The target was rubredoxin from Dyella.

Target sequence: MTPACADGVLCTCCGRLYEASKGCPSIGIPAGTPWEDIPMNWRCPDCGAGRSSFESVEVIYQKAYCVLAEF

Starting antibody Fv, numbered sequentially along each chain: VH: QVHLVQSGSELKKPGASVKVSCKASGYLSEDSTMKWVRQAPGQGLEWMGWIFIKFAIPAYAQGFTGRFVFSLDTSVDTAFLEISSLKTEDTGIYYCATLVEVEPPGKPGKYEKVEVWGRGTLVTVSS VL: QSVLTQPPSASGTPGQSVNISCSGSSSNIGSKPVYWYQQLPGTAPKLLIYRDNERPSGVPDRFSGSKSDTSASLAISGLRSEDEADYYCATTDSSDYSWLFGGGTKLTVL

The predicted pose of the binder on its target:
């Protein structure tokens, strides 16, 4: 099932989920902060990857669906 | 403290199916993945992909996009790997791994993430 | 085709230091976090290093990681016989969003 209101992004290096509703308060990102407002120098709290390594949940889902549809 | 318990060894013939389970003995971190890794006999580690725990969305590495299915049953904190149309080259050990949160000794309320691995499930495919 | 290259073997004597190299490219080691795993004979892999150079709790500080440009290195100081294992580097690759393990290095402690 495709998530109806997926607003999260996933670290493609370690799989860490960022959700705006939760933020990342331990490193100064309050709950409610949209992904587009995250500072460009922010790094994944789990693995240290930069913002460019994150991909939306919807894109990850679509890639999984397209691969399955080819078979 | 927290560990992953994988199902026992499987002996199968080519063309059969197998379903490997991986049960967490503690909390799974919803903001992380369950990873799957294969190791053929005498060979190195090979990423198969992962399943994102909160949404149960699988992502498969190249080469694992057909006969391999990752799934979750979060009511029992268990991940599954199903392999259909088994081939002899599927013989190997299949590991699950995930991040769990632990409270370090002497630091109450300060959680850190630790990566834990299951012991592996040997799947042997032989005619 | 993205590949992480490790020497197939390394050796040292107890008390010495050893470095295990991992060569990649700008699309993986050069821009993505590097992990190191230890696999003792007959056991599951264990994470030794993440974020290029950080140790999980419980990993002794004689294990250290570093990287420069497109290469990473695992240093093991004060070798002990229990360090005899296979060691794998790992990272992701931005060019095709793939996950990579190096081929592994068998460390022998003589």
């Amino acid at each position: 099932m495709t998530p109806a209101c997926a607003d999260g992004v996933l670290c493609t290096c370690c799989g860490r989920l960022y959700e705006a509703s939760k933020g990342c308060p331990s490193i100064g990102i309050p709950a409610g902060t949209p992904w587009e407002d995250i500072p460009m120098n922010w790094r994944c709290p789990d693995c240290g990857a930069g913002r460019s390594s994150f991909e939306s949940v919807e894109v990850i889902y679509q890639k999984a669906y397209c691969v399955l549809a080819e078979f | 403290q927290v560990h992953l318990v994988q199902s026992g060894s499987e002996l199968k013939k080519p063309g059969a199916s197998v379903k490997v389970s991986c049960k967490a003995s503690g909390y799974l971190s919803e903001d992380s993945t369950m990873k799957w890794v294969r190791q053929a006999p005498g060979q190195g580690l090979e990423w198969m992909g992962w399943i994102f725990i909160k949404f149960a969305i699988p992502a498969y590495a190249q080469g694992f996009t057909g006969r391999f299915v990752f799934s979750l049953d979060t009511s029992v904190d268990t991940a599954f790997l199903e392999i259909s149309s088994l081939k002899t080259e599927d013989t190997g050990i299949y590991y699950c791994a995930t991040l769990v949160e632990v409270e370090p000794p002497g630091k109450p309320g300060k959680y850190e993430k630790v990566e834990v691995w299951g012991r592996g499930t040997l799947v042997t495919v032989s005619s | 085709q993205s590949v992480l290259t490790q020497p197939p073997s390394a050796s040292g004597t107890p008390g010495q230091s050893v470095n295990i190299s991992c060569s990649g490219s700008s699309s993986n080691i050069g821009s993505k976090p590097v992990y190191w795993y230890q696999q003792l004979p007959g056991t599951a892999p264990k994470l030794l290093i993440y974020r290029d150079n950080e140790r999980p709790s419980g990993v002794p500080d004689r294990f250290s990681g570093s990287k420069s440009d497109t290469s990473a290195s695992l240093a093991i100081s004060g070798l002990r016989s229990e360090d005899e294992a296979d060691y794998y580097c790992a990272t992701t690759d931005s060019s095709d969003y793939s996950w990579l393990f190096g081929g592994g290095t068998k460390l022998t402690v003589l």

All structures here were modeled, so every effect on binding is a prediction and not a measurement.

Step 1 combined heavy-chain K113Y with light-chain Y35H and T92E, and predicted binding was reduced. K113 had formed a salt bridge with target D46, which tyrosine cannot do. Y35 had grazed target C13, C14 and C47, and T92 had rested against C13, where glutamate may be awkward to bury. The variant could not be placed reliably, so these explanations were only inferences. The starting sequence remained the working design.

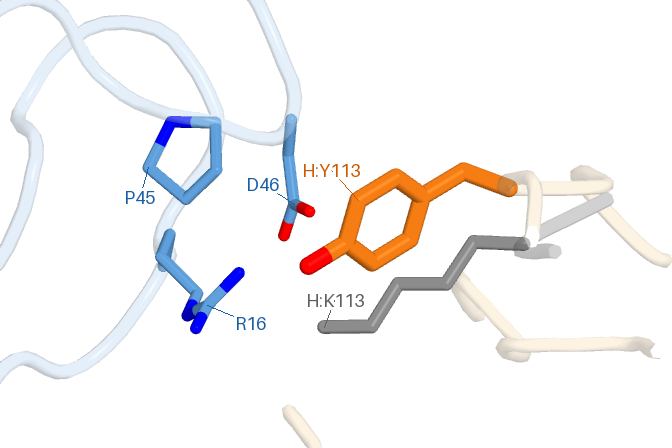
Heavy-chain K113Y overlaid on the earlier pose near target R16, P45 and D46, with the old side chain gray, the new one orange and target residues blue. Here and below, any dashes link polar atoms that lie close in one sampled model; the text goes by what most predictions agree on, which may be fewer bonds.

In step 2, heavy-chain T33I went in with light-chain K32G and R51K. Computed binding went down, and the swaps were dropped. T33 had touched target G15, K32 had hydrogen-bonded to target S53, and R51 had bonded to the target P45 backbone while lying against D46 and C47. Glycine gives up the side chain, and lysine lacks arginine's broad hydrogen-bonding head, but no dependable pose emerged to show what mattered.

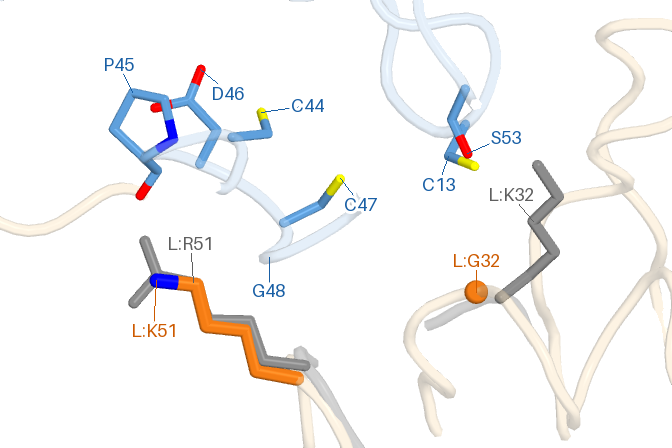
Light-chain R51K and K32G overlaid on the earlier pose near target C13, P45, D46, C47 and S53.

Step 3 paired heavy-chain D31Y with light-chain T92I and was less likely to bind, by the model. D31 had made a salt bridge to target R16 and a backbone bond to L17. Tyrosine removed the charge and added bulk, while isoleucine removed a hydroxyl beside target C13. The variant's placement was uncertain, and neither swap was kept.

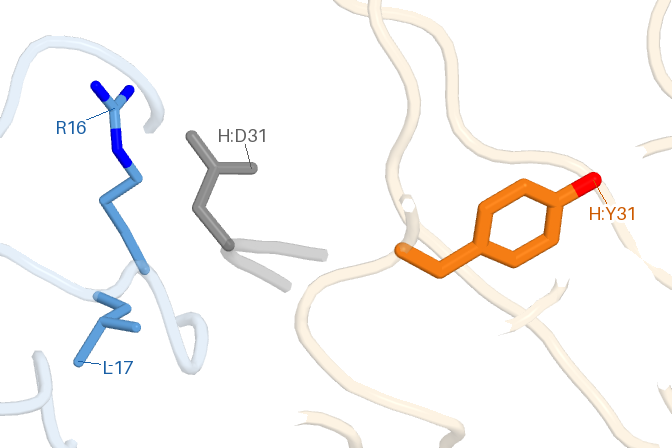
Heavy-chain D31Y overlaid on the earlier pose beside target R16 and L17.

With heavy-chain E30M and light-chain K32R in step 4, predicted binding was again reduced. E30 had only brushed target L17 and K22, whereas K32 had engaged C13 and S53. Arginine kept the charge but may have fitted less well. Without a trustworthy pose the cause stayed open, and the working design stood.

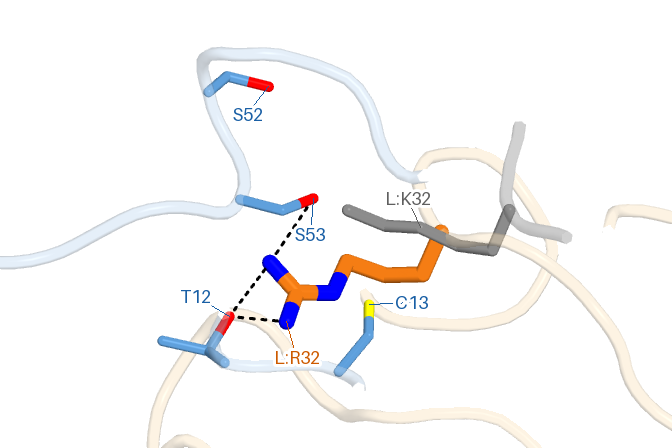
Light-chain K32R near target T12, C13, S52 and S53.

Step 5 introduced heavy-chain T33L and light-chain Y50A, and computed binding went up. Where T33 had touched only target G15, leucine covered C14 as well and made a backbone-to-backbone hydrogen bond with it. Its longer nonpolar side chain plausibly suited this cysteine and glycine surface. Y50 had merely grazed target D46, and alanine made no lasting contact.

Elsewhere, heavy-chain W50 traded target C13 for L10 and I60, and heavy-chain K35 bonded to the C13 backbone. Heavy-chain D31 lost its bonds to target R16 and L17, so that salt bridge appeared dispensable. The pair of swaps became part of the working design.

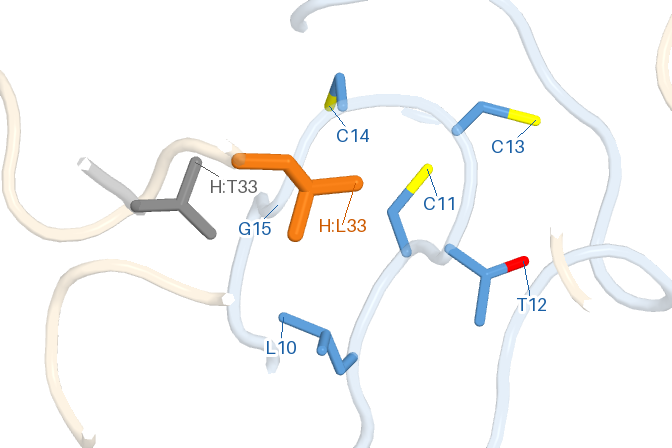
Heavy-chain T33L beside target residues L10 through G15.

Heavy-chain L33N, F52N and L99F made up step 6, in which predicted binding was sharply reduced. L33 had covered target C14 and G15, F52 had lain across L10, G15 and L17, and L99 had touched C14. Putting polar amides on this largely nonpolar patch was a likely cost, though the model found no reliable arrangement. All three were discarded.

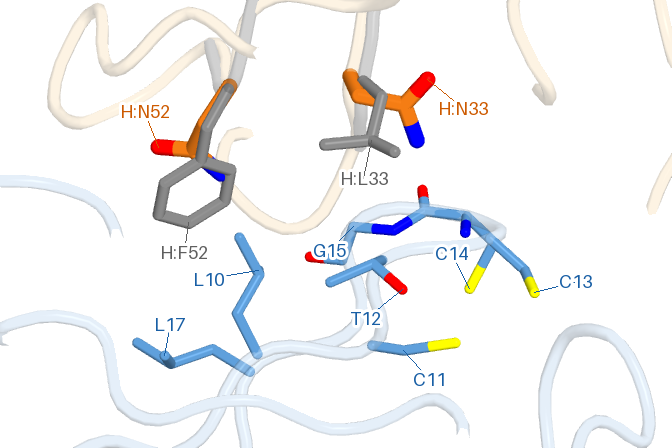
Heavy-chain L33N and F52N overlaid on the earlier pose near target L10, C14, G15 and L17.

Step 7 tried heavy-chain F55Y and light-chain Y97F, and computed binding went down steeply. One ring gained a hydroxyl and the other lost one. F55 had sat among target P3, C5 and V57, a setting that may not welcome a polar group. Y97 had hydrogen-bonded to target E55 and K63, which a phenylalanine side chain cannot do. The pose was unresolved, and the working design was retained.

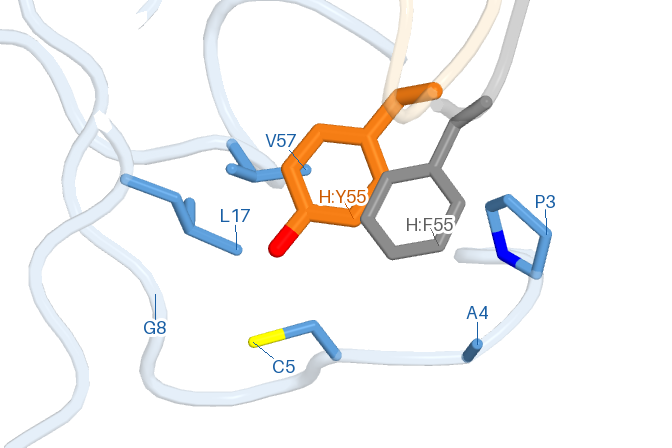
Heavy-chain F55Y overlaid on the earlier pose near target P3, C5 and V57.

Predicted binding was improved in step 8, which brought together heavy-chain S32N and light-chain K32N and Y97H. Heavy-chain position 32 went from a glancing touch on target C14 and G15 to a backbone-to-backbone bond with G15. Light-chain position 32 moved its hydrogen bond from target S52 to S53. H97 kept tyrosine's contact with target T12 and its bond to E55, giving up K63 but meeting S53.

Light-chain S94 and W99 also gained bonds, to target S52 and the T12 backbone respectively. Compact polar groups seemed to suit this hydroxyl-rich surface, although no single swap could be credited. All three were carried forward.

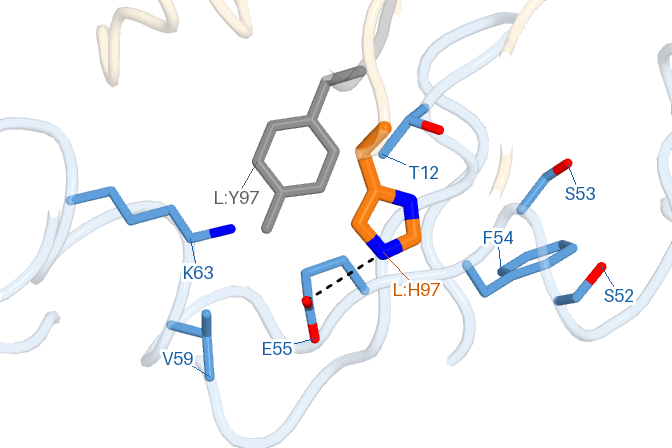
Light-chain Y97H near target T12, S53, E55 and K63.

Step 9, heavy-chain D31Y with F52P, was much less likely to bind, by the model, and was set aside. D31 by then only skimmed target C14 through L17, but F52 lay against L10 and L17. Proline removed that ring and could have distorted the loop. No convincing pose was available to check this, and D31Y might also have contributed.

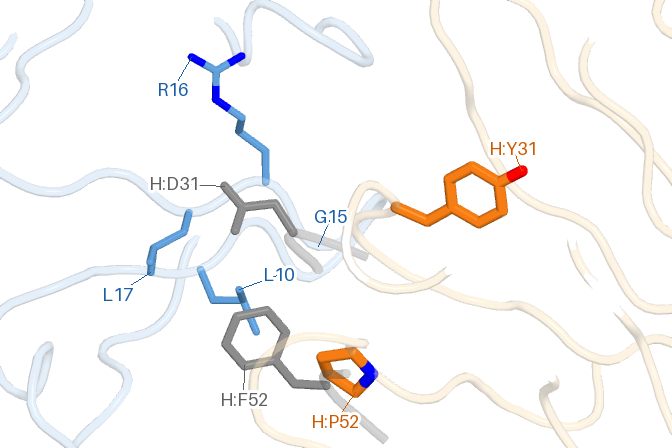
Heavy-chain F52P and D31Y near target L10, G15, R16 and L17.

For step 10 the swaps were heavy-chain P58I and light-chain S94Y, and computed binding went down. P58 had fitted against target A64 and Y65, whereas isoleucine scarcely reached A64. Y94 still touched target S52 but lacked serine's hydrogen bonds to S52 and S53. The bonds from heavy-chain A56 to target Y65 and from light-chain W99 to target T12 also disappeared. The working design stayed as it was.

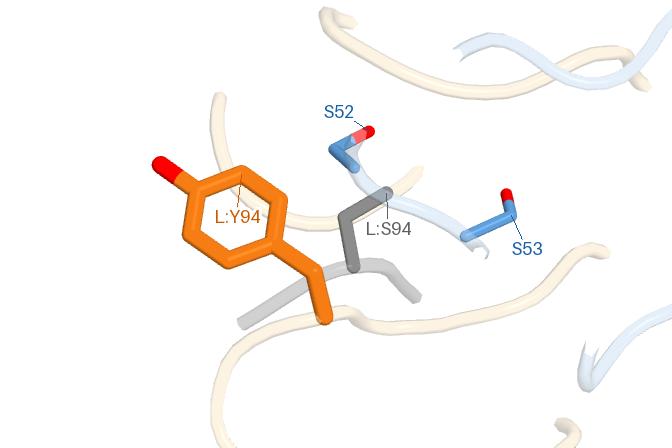
Light-chain S94Y beside target S52 and S53.

Step 11 repeated light-chain S94Y, now with heavy-chain L99F, and predicted binding was essentially unchanged. F99 touched target C14 as leucine had, and Y94 again went without serine's hydrogen bonds. Those bonds were therefore either minor or compensated, perhaps by heavy-chain F55 reaching target V57. The comparison cast some suspicion on P58I in the previous step. Neither swap was adopted here.

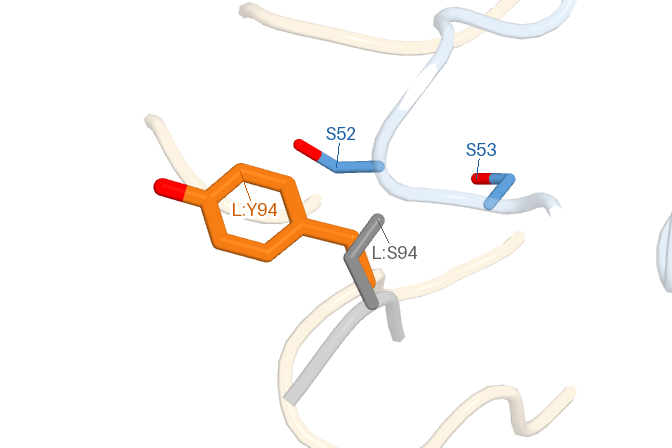
Light-chain S94Y with target S52 and S53.

Heavy-chain F55I and I57H followed in step 12, and the variant was far less likely to bind, by the model. F55 had contacted target C5, and I57 had nestled against I60 and Y61. Losing the flat ring, or putting polar histidine against that hydrophobic helix face, could explain the drop, but the variant had no credible placement. It was not pursued.

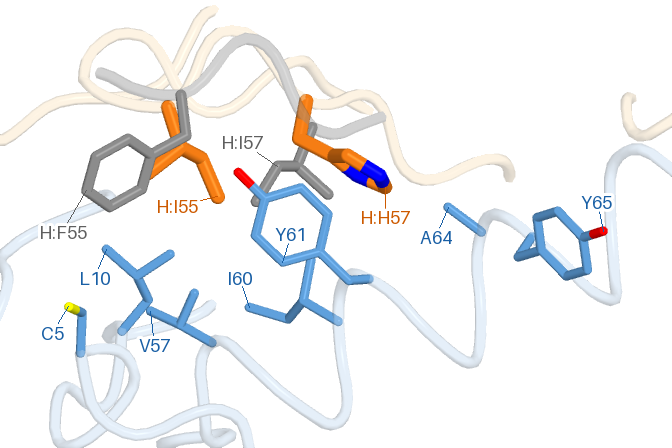
Heavy-chain I57H and F55I near target C5, V57, I60 and Y61.

Step 13 joined heavy-chain L99F to light-chain A50Y, restoring the original tyrosine, and computed binding went up. F99 touched target C14 just as L99 had, and neither residue at light-chain position 50 held a lasting contact, so direct contacts did not explain the gain. The larger rings may have repositioned their neighbors. Heavy-chain K113 now lay against target C14 and bonded to its backbone, and heavy-chain D31 bonded to the target L17 backbone. Heavy-chain K35 and light-chain W99 lost their bonds to the target. Both swaps entered the working design.

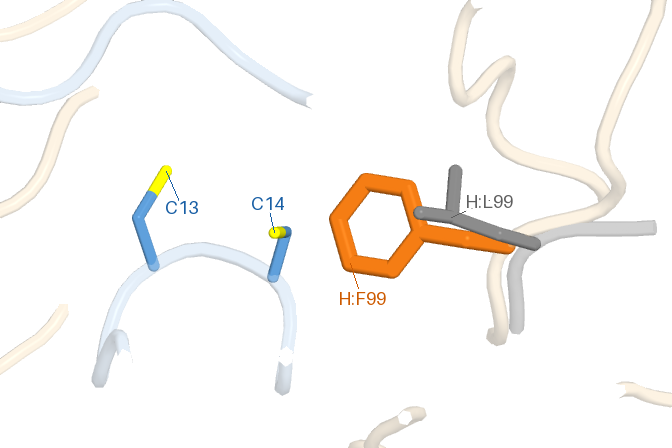
Heavy-chain L99F beside target C13 and C14.

In step 14, heavy-chain L33V and F55N with light-chain R51K left predicted binding greatly reduced. Valine shortened the side chain covering target C14 and G15, and asparagine replaced a ring lying against A4, C5 and V57. Lysine replaced an arginine that had bonded to the target D46 backbone and touched C47. With the pose in doubt, the losses could not be separated, and none of the swaps was kept.

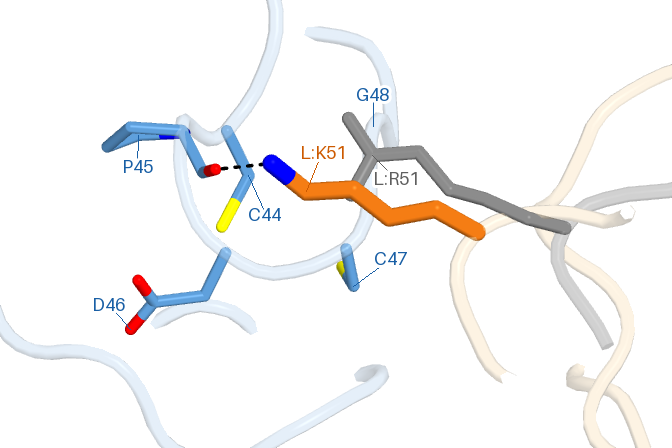
Light-chain R51K near target P45, D46 and C47.

Step 15 made heavy-chain L33P and light-chain N32S. Computed binding went down markedly. Proline kept target G15 but lost C14, and serine only brushed target C13 where asparagine had bonded to the G50 backbone. The binder shifted, and heavy-chain N32 lost its bond to target G15. A new salt bridge between heavy-chain D31 and target K22 apparently did not compensate, and the working design held.

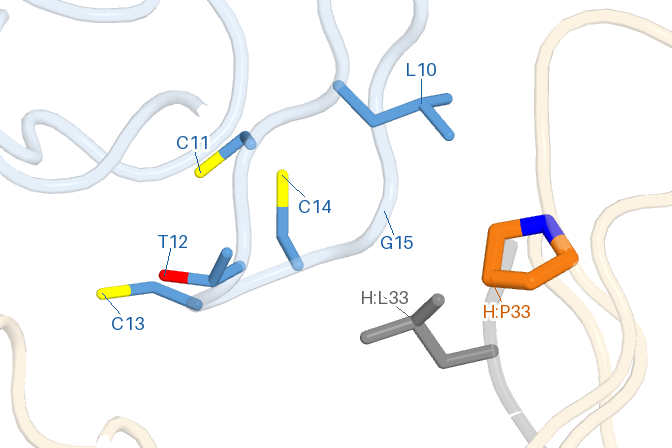
Heavy-chain L33P beside target residues L10 through G15.

Step 16 changed heavy-chain W50E, P58L and F99L, and predicted binding was heavily reduced. The tryptophan had spanned target L10, T12 and I60, while glutamate only grazed T12. Trading a broad ring for a charge on this mostly hydrophobic surface seemed the likeliest cost. Position 58 also moved from target A64 to V67, and L99 kept C14, though heavy-chain K113 lost its bond there. The variant was dropped.

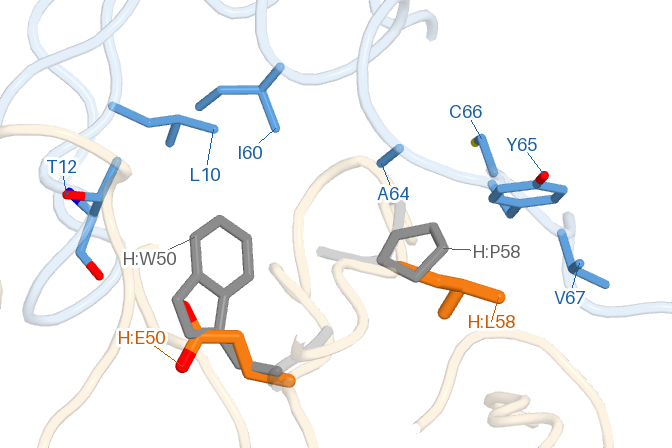
Heavy-chain W50E and P58L near target L10, T12, I60, A64 and V67.

Light-chain S31D and R51D, in step 17, made the design less likely to bind, by the model. D31 kept serine's backbone bonds to target R43 and G50, adding a salt bridge to R43 and a bond to S52. D51, however, lost arginine's bond to the target D46 backbone and hardly reached C47, and its charge may have been unwelcome near that acid. Heavy-chain K113 also left target C14. The working design was kept.

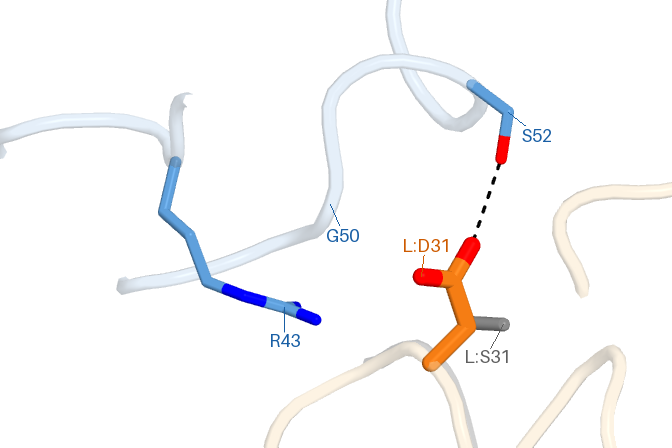
Light-chain S31D near target R43, G50 and S52.

Step 18 combined light-chain S31D with heavy-chain F99L, and predicted binding was about level. The salt bridge to target R43 formed again and L99 still touched C14, but heavy-chain K113 again lost that cysteine. The salt bridge may have been worth little or may have offset the loss. This result pointed toward R51D as the liability in step 17, without isolating it. The swaps were not adopted.

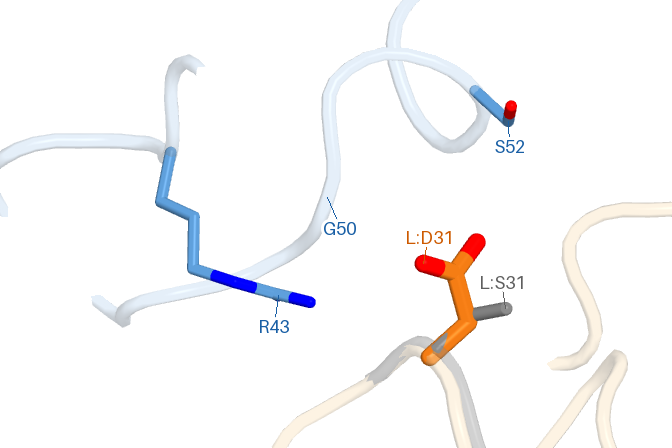
Light-chain S31D with target R43, G50 and S52.

The best design was the one from step 13, with a confidently modeled interface and predicted binding far above the start. It carried heavy-chain S32N, T33L and L99F and light-chain K32N and Y97H.

Final sequence: VH: QVHLVQSGSELKKPGASVKVSCKASGYLSEDNLMKWVRQAPGQGLEWMGWIFIKFAIPAYAQGFTGRFVFSLDTSVDTAFLEISSLKTEDTGIYYCATFVEVEPPGKPGKYEKVEVWGRGTLVTVSS VL: QSVLTQPPSASGTPGQSVNISCSGSSSNIGSNPVYWYQQLPGTAPKLLIYRDNERPSGVPDRFSGSKSDTSASLAISGLRSEDEADYYCATTDSSDHSWLFGGGTKLTVL

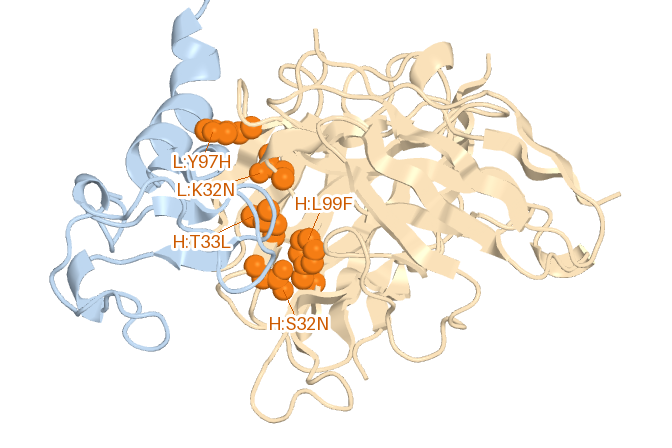
The final complex, with the target pale blue, the binder pale orange and side chains that differ from the start as orange spheres.

Overall, the predictions favored nonpolar cover for the target's cysteine loop and the hydrophobic surface beside it. That meant heavy-chain L33 over target C14 and G15, with phenylalanine or leucine at heavy-chain position 99 against C14. Heavy-chain W50, F52 and F55 supplied rings for target L10, L17, V57 and I60, while heavy-chain I57 and P58 met target I60, Y61 and A64.

Around that core, the model preferred compact polar groups: heavy-chain N32 at target G15, light-chain N32 at target G50, and light-chain H97 by target S52, S53 and E55. It also favored long positive side chains near target D46, namely heavy-chain K113 and light-chain R51.

Designs fared poorly in the predictions when they put polar or charged residues on the hydrophobic patch, proline at heavy-chain position 33 or 52, or an acid at light-chain position 51. An added salt bridge to target R43 brought no evident predicted gain. Because every step changed several residues, these preferences were firmer as a pattern than for any one swap.